How does a binder get a grip on a surface that offers so little to hold? The site here, on an MRM3-like substrate binding domain-containing protein from Streptomyces, is rich in alanine, glycine and proline. Its helices and neighbouring strands mix these small residues with scattered polar and aromatic groups, so a binder has to find nonpolar contact without burying polar atoms that lack a partner.

The target sequence: MTPIDAIKDPRIATARSLATRAGRDAAGLCLVEGPSLIRQARAAGARLAYVLTSVDATGDDPSLHAELCDAHMPVHTVRAGLLRKITGGAKPVDWLAVAHLPAPCSTVAPAGSPTRRPR

The starting binder, a nanobody: QVQLVESGGGSVQAGGSLRLSCAASGNSFPINGTGWFRQAPGKEREGVAALDLILGKTYYADSVKGRFTVSLDNAKNTVYLQMNSLKPEDTALYYCAAATRFHTDGLLRPSVYRYWGQGTQVTVSA

Computed backbone of the complex, before any changes:
Amino acid sequence: MTPIDAIKDPRIATARSLATRAGRDAAGLCLVEGPSLIRQARAAGARLAYVLTSVDATGDDPSLHAELCDAHMPVHTVRAGLLRKITGGAKPVDWLAVAHLPAPCSTVAPAGSPTRRPR
Amino acid sequence: QVQLVESGGGSVQAGGSLRLSCAASGNSFPINGTGWFRQAPGKEREGVAALDLILGKTYYADSVKGRFTVSLDNAKNTVYLQMNSLKPEDTALYYCAAATRFHTDGLLRPSVYRYWGQGTQVTVSA
């Protein structure tokens, strides 16, 4: 398990693209910052695609790490400092999950949701 | 917006090898999935090999497993299909495809992909 150390790594590049609505819509993904929100999102039924952790913080929440491993969720360690570049925040980010956006109603929708683009 | 350019097609005798390349440019958002498809005359387009660009997983049609390998060169933003032990049944027009939307399954299905190259012909003689 080699820590991610490049800003151009696809896992980092995709996470960075999620800072904008256009990027979230293009990928069908969104960000969940921090262990507390990751737990809340999972409890609410959100589907995670993968999780990024700073290499120096992976052991700081062993119960979340174990929970994600038991669910066969990809958890990738990241060189210290790279997660801050994804979020742009002044505070350190040690855990960041990438989650699937909820599917909008389909073109055969049972409700008045907007028409989705073709698959 | 996204442009995909295939190269490396051609004619080869059965048992031979070819390497197809697919160079991507013009994407405003990261490409999260890529696949190789082929279509022989009178047949439906079928998925051959695919790569999840985030998690690094590869997928292959049963007919090509062990003979074809898909790979990525991040530095060149290029995806390759190495085709070994080619058979006449592999004769087809080969297409590269790409998606910005992330998928965890179904990457061998054409409907997953929004962007397509023009195709490169592969002809395998008996």
């Amino acid at each position: 398990m080699t820590p991610i150390d490049a800003i151009k790594d696809p896992r980092i590049a995709t996470a960075r693209s999620l800072a904008t609505r256009a990027g979230r819509d293009a990928a069908g993904l969104c960000l969940v910052e921090g262990p507390s929100l990751i737990r809340q999102a999972r409890a609410a039924g959100a589907r995670l695609a993968y999780v990024l952790t700073s290499v120096d913080a992976t052991g700081d929440d062993p119960s979340l790490h174990a929970e994600l491993c038991d669910a066969h969720m990809p958890v990738h360690t990241v060189r210290a400092g790279l997660l801050r570049k994804i979020t742009g925040g002044a505070k350190p980010v040690d855990w960041l999950a990438v989650a699937h956006l909820p599917a909008p109603c389909s073109t055969v929708a049972p409700a008045g949701s907007p028409t989705r683009r073709p698959r | 917006q996204v442009q995909l350019v295939e190269s490396g097609g051609g004619s080869v005798q059965a048992g031979g090898s070819l390497r197809l390349s697919c160079a991507a440019s013009g994407n405003s958002f990261p490409i999260n999935g890529t696949g190789w498809f082929r279509q022989a005359p009178g047949k439906e387009r079928e998925g051959v090999a695919a790569l999840d660009l985030i998690l690094g997983k590869t997928y292959y049609a049963d007919s090509v497993k062990g003979r074809f390998t898909v790979s990525l060169d991040n530095a060149k933003n290029t995806v390759y299909l190495q085709m070994n032990s080619l058979k006449p049944e592999d004769t087809a027009l080969y297409y590269c495809a790409a998606a910005t939307r992330f998928h965890t399954d179904g990457l061998l299905r054409p409907s997953v992909y929004r962007y397509w190259g023009q195709g490169t012909q592969v002809t395998v003689s008996a």

Residues are numbered sequentially along each chain, without an antibody numbering scheme. All structures and effects described here are computed, and none has been confirmed by experiment. Each trial mutates the parent sequence, meaning the best design so far, and is compared with it.

## Trial 1: I54L/R101Y/R114Y

The binder's Ile54, in CDR2, lies against target Arg11, Thr14 and Tyr50. In CDR3, Arg101 touches target Ala27 and makes a backbone-to-backbone hydrogen bond with Ala26, while Arg114 has no consistent contact.

Predicted affinity falls sharply, and the parent sequence stays. The variant cannot be placed on the target with confidence. Trading two flexible cations for aromatic rings is a bigger chemical change than rearranging a leucine-sized side chain, but the three effects cannot be separated.

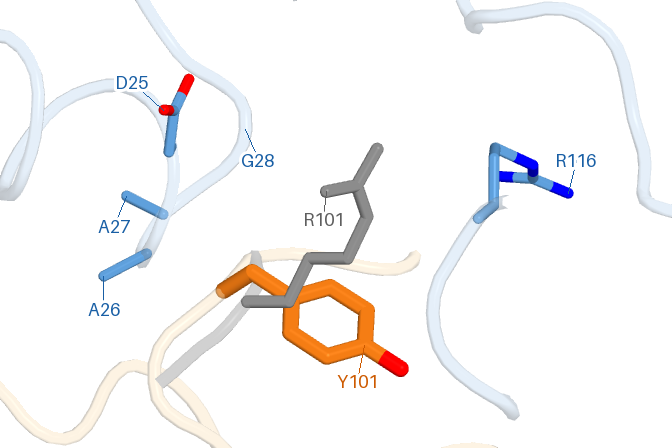
R101Y overlaid on the parent's pose near target Asp25, Ala26, Ala27 and Gly28, with the old side chain gray, the new one orange and target residues blue. In every panel, a dashed line is a polar contact in that particular model; the text follows the consensus of the predictions, so the two can differ.

## Trial 2: F29Y/L55Q

Phe29, in the binder's CDR1, covers target Ala22, Gly23 and Ala26. Leu55, in CDR2, rests on target Tyr50.

The pair is predicted to be deleterious and is dropped. Tyr29 covers the same patch, but Gln55 finds no lasting partner, and a new contact between binder Ile54 and target Pro10 does not compensate. Lost packing at 55 may be the cost, as may a hydroxyl beside a nonpolar patch.

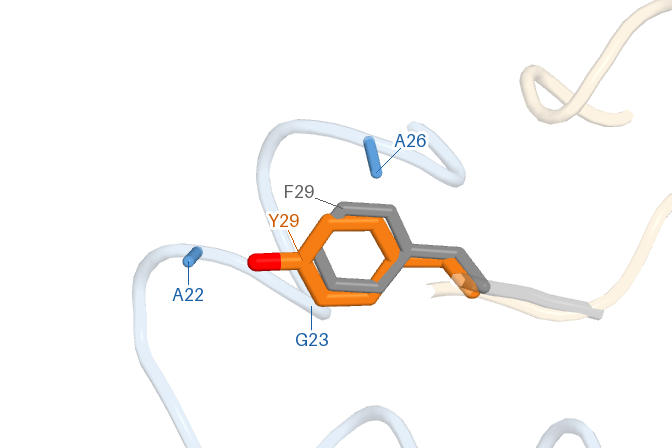
F29Y beside target Ala22, Gly23 and Ala26.

## Trial 3: L53V/L55E

Both mutations are in CDR2, where Leu53 only grazes target Pro10 and Leu55 leans on target Tyr50.

Predicted affinity rises, making this the new parent sequence. Val53 settles against Pro10, as does the neighbouring Ile54. Glu55 leaves Tyr50 to lie along target Pro74 and hydrogen-bond to His76. The shorter valine may let the loop sit closer, while glutamate offers both a carbon stem for packing and a polar tip. Either could account for the gain.

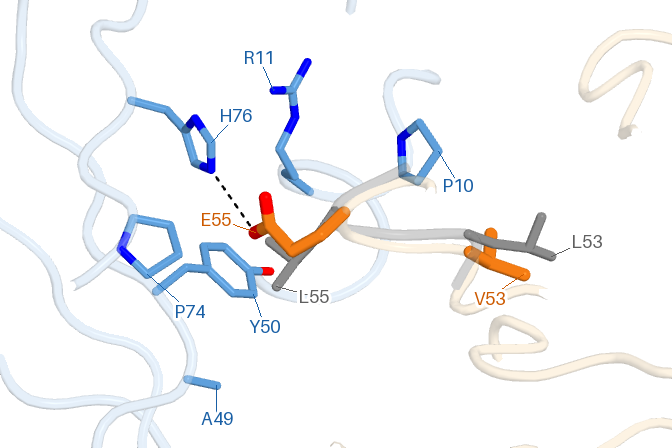
L53V and L55E with target Pro10, Tyr50, Pro74 and His76.

## Trial 4: I54L/E55L/V112I

Binder Ile54 now contacts target Pro10, Arg11, Thr14 and Tyr50, and Glu55 engages Pro74 and His76. Val112, in CDR3, has no regular contact with the target.

This combination is predicted to be beneficial, and all three mutations carry forward. Leu54 keeps the same partners, Leu55 merely brushes target Ala49 and Pro74, and Ile112 stays out of the interface. The binder's framework residue Asn74 gains a contact with target Pro10. Since the His76 hydrogen bond disappears, the contacts do not readily explain the improvement, though leucine's branching may fit position 54 better.

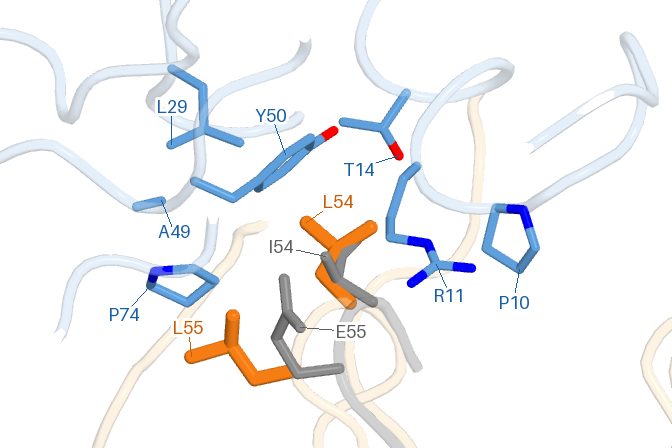
I54L and E55L among target Pro10, Arg11, Thr14, Ala49, Tyr50 and Pro74.

## Trial 5: N32S/L55I/R101K

Asn32, in CDR1, hydrogen-bonds to target Thr14. Binder Leu55 skims target Ala49 and Pro74, and Arg101 makes its backbone bond to Ala26.

Predicted affinity falls, so the parent sequence is kept. Ile55 reaches target Tyr50 and Lys101 preserves the backbone bond, but Ser32 loses hold of Thr14. Serine may simply be too short, although the other two mutations could contribute.

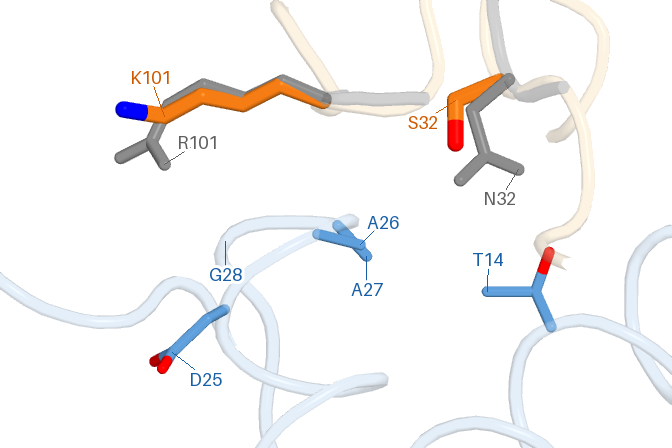
N32S and R101K with target Thr14, Asp25, Ala26 and Ala27.

## Trial 6: P30M

The binder's Pro30, in CDR1, sits against the target helix at Ala13, Thr14 and Ser17.

On its own, this mutation is predicted to be strongly deleterious and is discarded. No reliable binding pose emerges. Proline is compact and restricts its own backbone, so a long, flexible methionine probably loosens the loop, crowds the helix, or both.

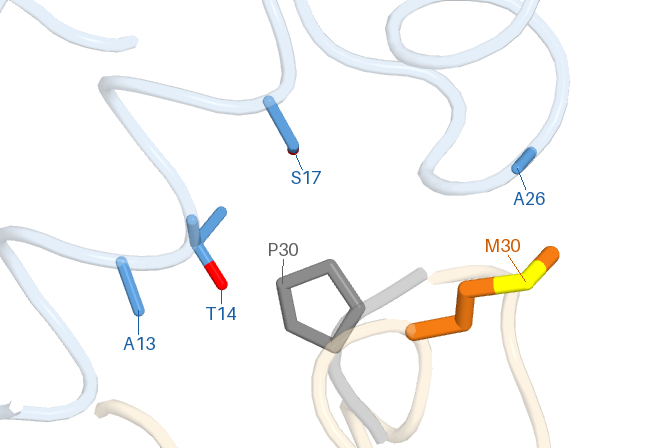
P30M overlaid on the parent's pose near target Ala13, Thr14 and Ser17.

## Trial 7: F29Y/T100V/F102T

Binder Phe29 covers target Ala22, Gly23 and Ala26. In CDR3, Thr100 touches Ala26 and hydrogen-bonds to its backbone. Phe102 pairs its backbone with that of target Ala27 and sets its ring against target Leu29, Ala49 and His100.

Predicted affinity falls steeply, leaving the parent sequence in place. Tyr29 keeps its contacts. Val100 still touches Ala26 but lacks the hydroxyl for the hydrogen bond. Thr102 keeps the backbone pairing and adds a bond to the Ala27 backbone, yet its packing shrinks to Leu29. Binder Leu54 also loses target Pro10. The missing ring and hydroxyl are both plausible causes.

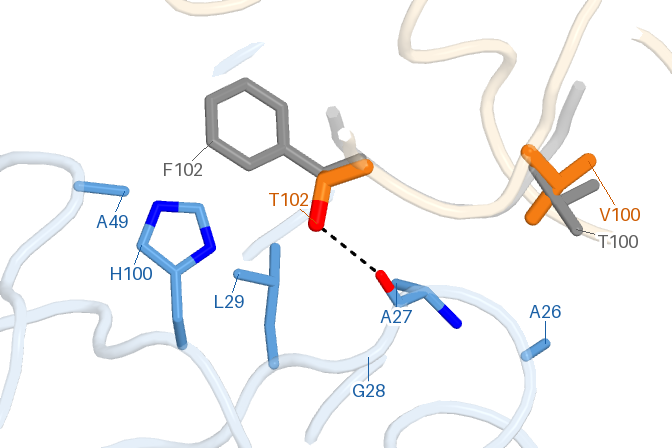
T100V and F102T with target Ala26, Ala27, Leu29, Ala49 and His100.

## Trial 8: T100R/H103Y

Binder Thr100 packs against target Ala26 and bonds to its backbone. His103, further along CDR3, has no persistent target contact.

The two together are predicted to be highly deleterious, and neither is retained. The complex has no dependable pose. Arginine may be too large for a place where threonine sits close to the target backbone, though Tyr103 could also disturb the loop.

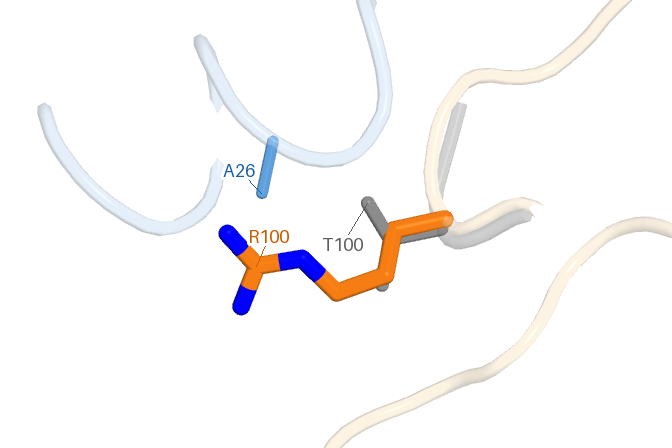
T100R overlaid on the parent's pose beside target Ala26.

## Trial 9: L55G/R101Y/F102Y

Binder Leu55 lightly touches target Ala49 and Pro74. Arg101 and Phe102 make backbone bonds to target Ala26 and Ala27, and the Phe102 ring meets target Leu29, Ala49 and His100.

Predicted affinity falls a long way, and the parent sequence stands. Again the binder cannot be confidently positioned. R101Y is shared with trial 1, which makes it a suspect, but glycine could loosen CDR2 and the effect of Tyr102 is unresolved here.

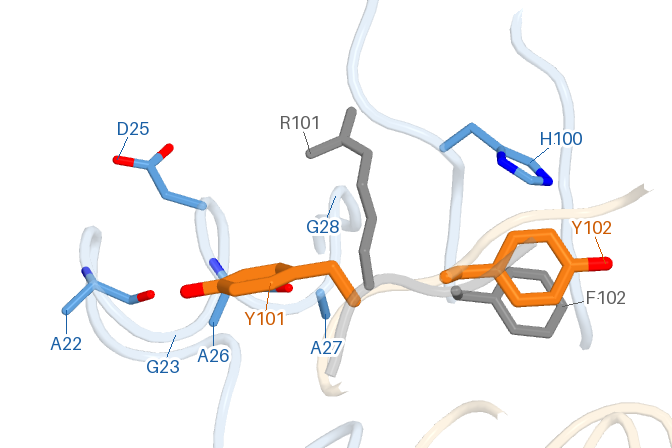
R101Y and F102Y overlaid on the parent's pose near target Asp25, Ala26, Ala27 and His100.

## Trial 10: F102Y

This mutation adds a hydroxyl to the binder ring that contacts target Leu29, Ala49 and His100, at the residue whose backbone pairs with Ala27.

Predicted affinity rises, and Tyr102 joins the parent sequence. It keeps all those contacts, while binder Leu55 closes on target Pro74 and Leu54 loses Arg11. The hydroxyl forms no evident hydrogen bond, so the contacts leave the gain unexplained; the larger side chain may fill the site better. The loss in trial 9 now appears to come from the accompanying mutations.

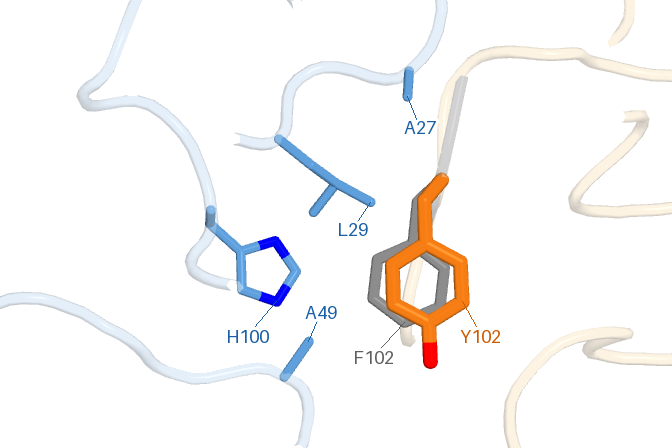
F102Y with target Ala27, Leu29, Ala49 and His100.

## Trial 11: L55E/K57R

In CDR2, Leu55 rests on target Pro74, while Lys57 has no settled partner.

These mutations are predicted to be beneficial, and both enter the parent sequence. Glu55 keeps Pro74 and restores the hydrogen bond to target His76. Arg57 just reaches Pro74, and Leu54 regains target Arg11. Glutamate has now featured in two improvements with the same contacts, which suggests a good match. It is never tested alone, however, and trial 4 improves while removing it.

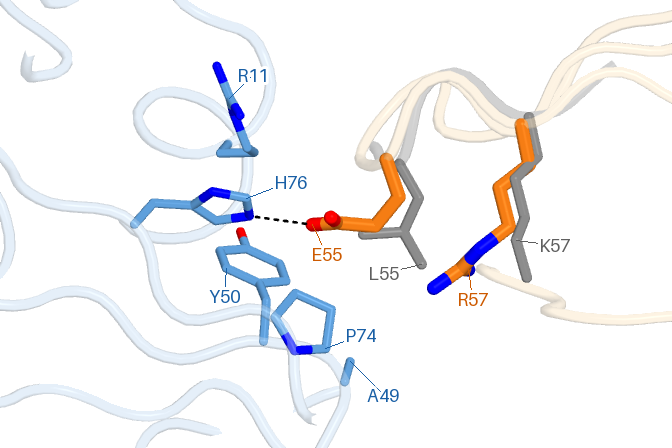
L55E and K57R near target Tyr50, Pro74 and His76.

## Trial 12: R101L

Binder Arg101 makes its backbone bond to target Ala26 and now lies against Ala27 and Gly28.

With leucine here, predicted affinity falls sharply, and the mutation is rejected. No convincing pose remains. Leucine has the same backbone groups, so the side chain evidently matters. Lysine keeps the pose in trial 5 whereas tyrosine and leucine variants lose it, pointing to length or positive charge.

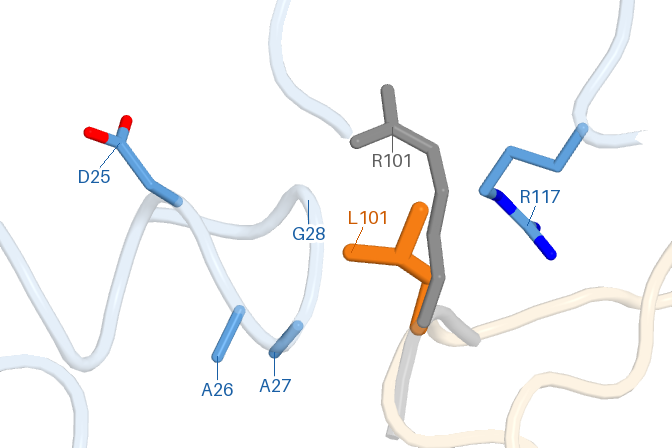
R101L overlaid on the parent's pose near target Asp25, Ala26, Ala27 and Gly28.

## Trial 13: R114K

Arg114, in the binder's CDR3, has no sustained contact with the target.

The swap is predicted to be neutral, and the parent sequence is unchanged. Lys114 makes no steady contact either, as might be expected for a charge-preserving exchange outside the interface.

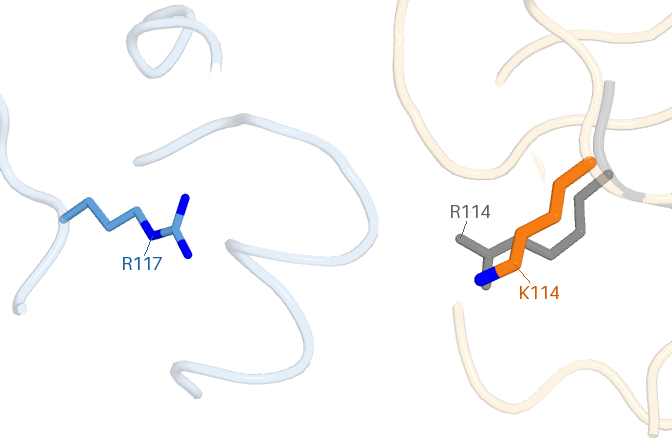
R114K with target Arg117.

## Trial 14: P30Q/Y113E

Binder Pro30 presses against target Thr14 and Ser17. Tyr113, in CDR3, has no stable target contact.

A large fall in predicted affinity follows, and both mutations are dropped. The binder shifts its pose, with neither Gln30 nor Glu113 holding the target. As in trial 6, losing proline's compact rigidity is a likely cause, though replacing an aromatic ring with a charge could also reshape CDR3.

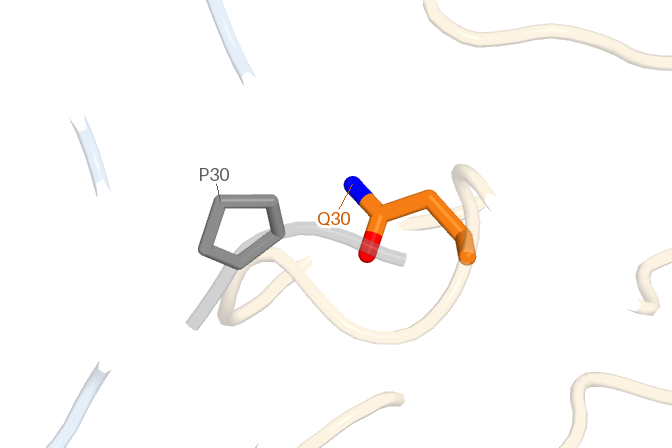
P30Q, with the parent binder overlaid on the new pose and no target residue near enough to draw.

## Trial 15: L54Q

The binder's Leu54 nestles among target Pro10, Arg11, Thr14 and Tyr50.

Glutamine is predicted to be strongly deleterious, so leucine stays. Gln54 keeps Arg11 and Tyr50 and hydrogen-bonds to Thr14, but loses Pro10; binder Pro30 picks up target Ala13. An amide must shed water to enter this spot, and the new bond probably cannot repay that cost and the lost nonpolar packing.

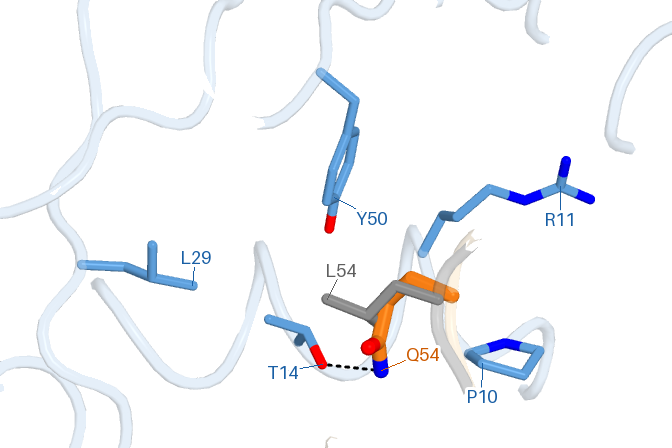
L54Q among target Pro10, Arg11, Thr14 and Tyr50.

## Trial 16: R101M

Methionine, also long and unbranched, replaces the binder arginine that touches target Ala27 and Gly28 and bonds through its backbone to Ala26.

Predicted affinity falls heavily, and the parent sequence is retained. The pose is again uncertain. Length and flexibility seem insufficient, leaving positive charge as the feature shared by the residues that keep the pose. Target Asp25 is nearby, but no salt bridge is seen, so this remains an inference.

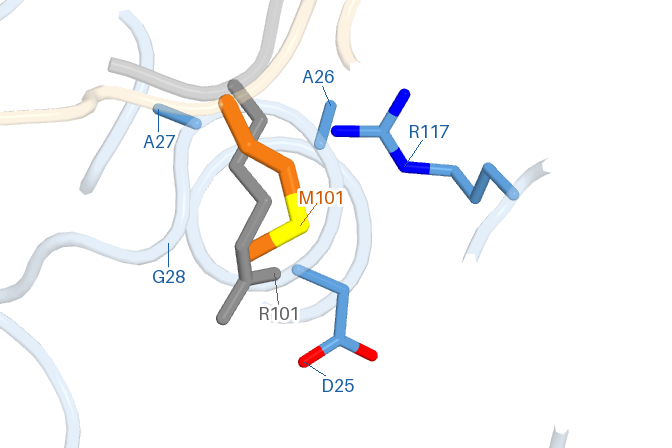
R101M overlaid on the parent's pose near target Asp25, Ala26, Ala27 and Gly28.

## What this target wants

The best design comes from trial 11 and carries L53V/I54L/L55E/K57R/F102Y/V112I. Its interface is modelled with confidence, and its predicted affinity is far above that of the starting nanobody.

Its sequence: QVQLVESGGGSVQAGGSLRLSCAASGNSFPINGTGWFRQAPGKEREGVAALDVLEGRTYYADSVKGRFTVSLDNAKNTVYLQMNSLKPEDTALYYCAAATRYHTDGLLRPSIYRYWGQGTQVTVSA

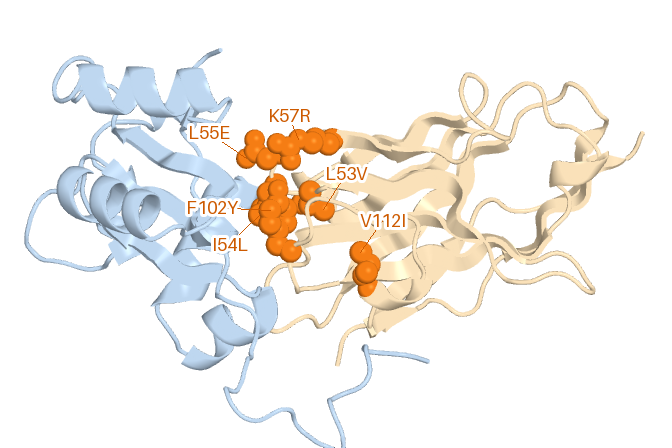
The final complex, with the target pale blue, the binder pale orange and side chains that differ from the start as orange spheres.

In CDR3, the predictions favor a loop that hydrogen-bonds to the target backbone at Ala26 and Ala27. That means a small hydroxyl-bearing threonine at binder position 100, arginine at 101, and an aromatic ring at 102, preferably tyrosine, against target Leu29, Ala49 and His100.

In CDR1, they favor keeping Phe29 over target Ala22, Gly23 and Ala26, Pro30 against the helix, and Asn32 within reach of Thr14. In CDR2, position 54 needs a branched nonpolar side chain between target Pro10 and Tyr50, with binder Val53 and framework Asn74 also contacting Pro10. Position 55 is more permissive, though glutamate suits target Pro74 and His76.

The clearest things to avoid, according to single mutations, are an uncharged, greasy residue at 101, a flexible methionine in place of Pro30, and a polar amide at 54, even one that gains a hydrogen bond.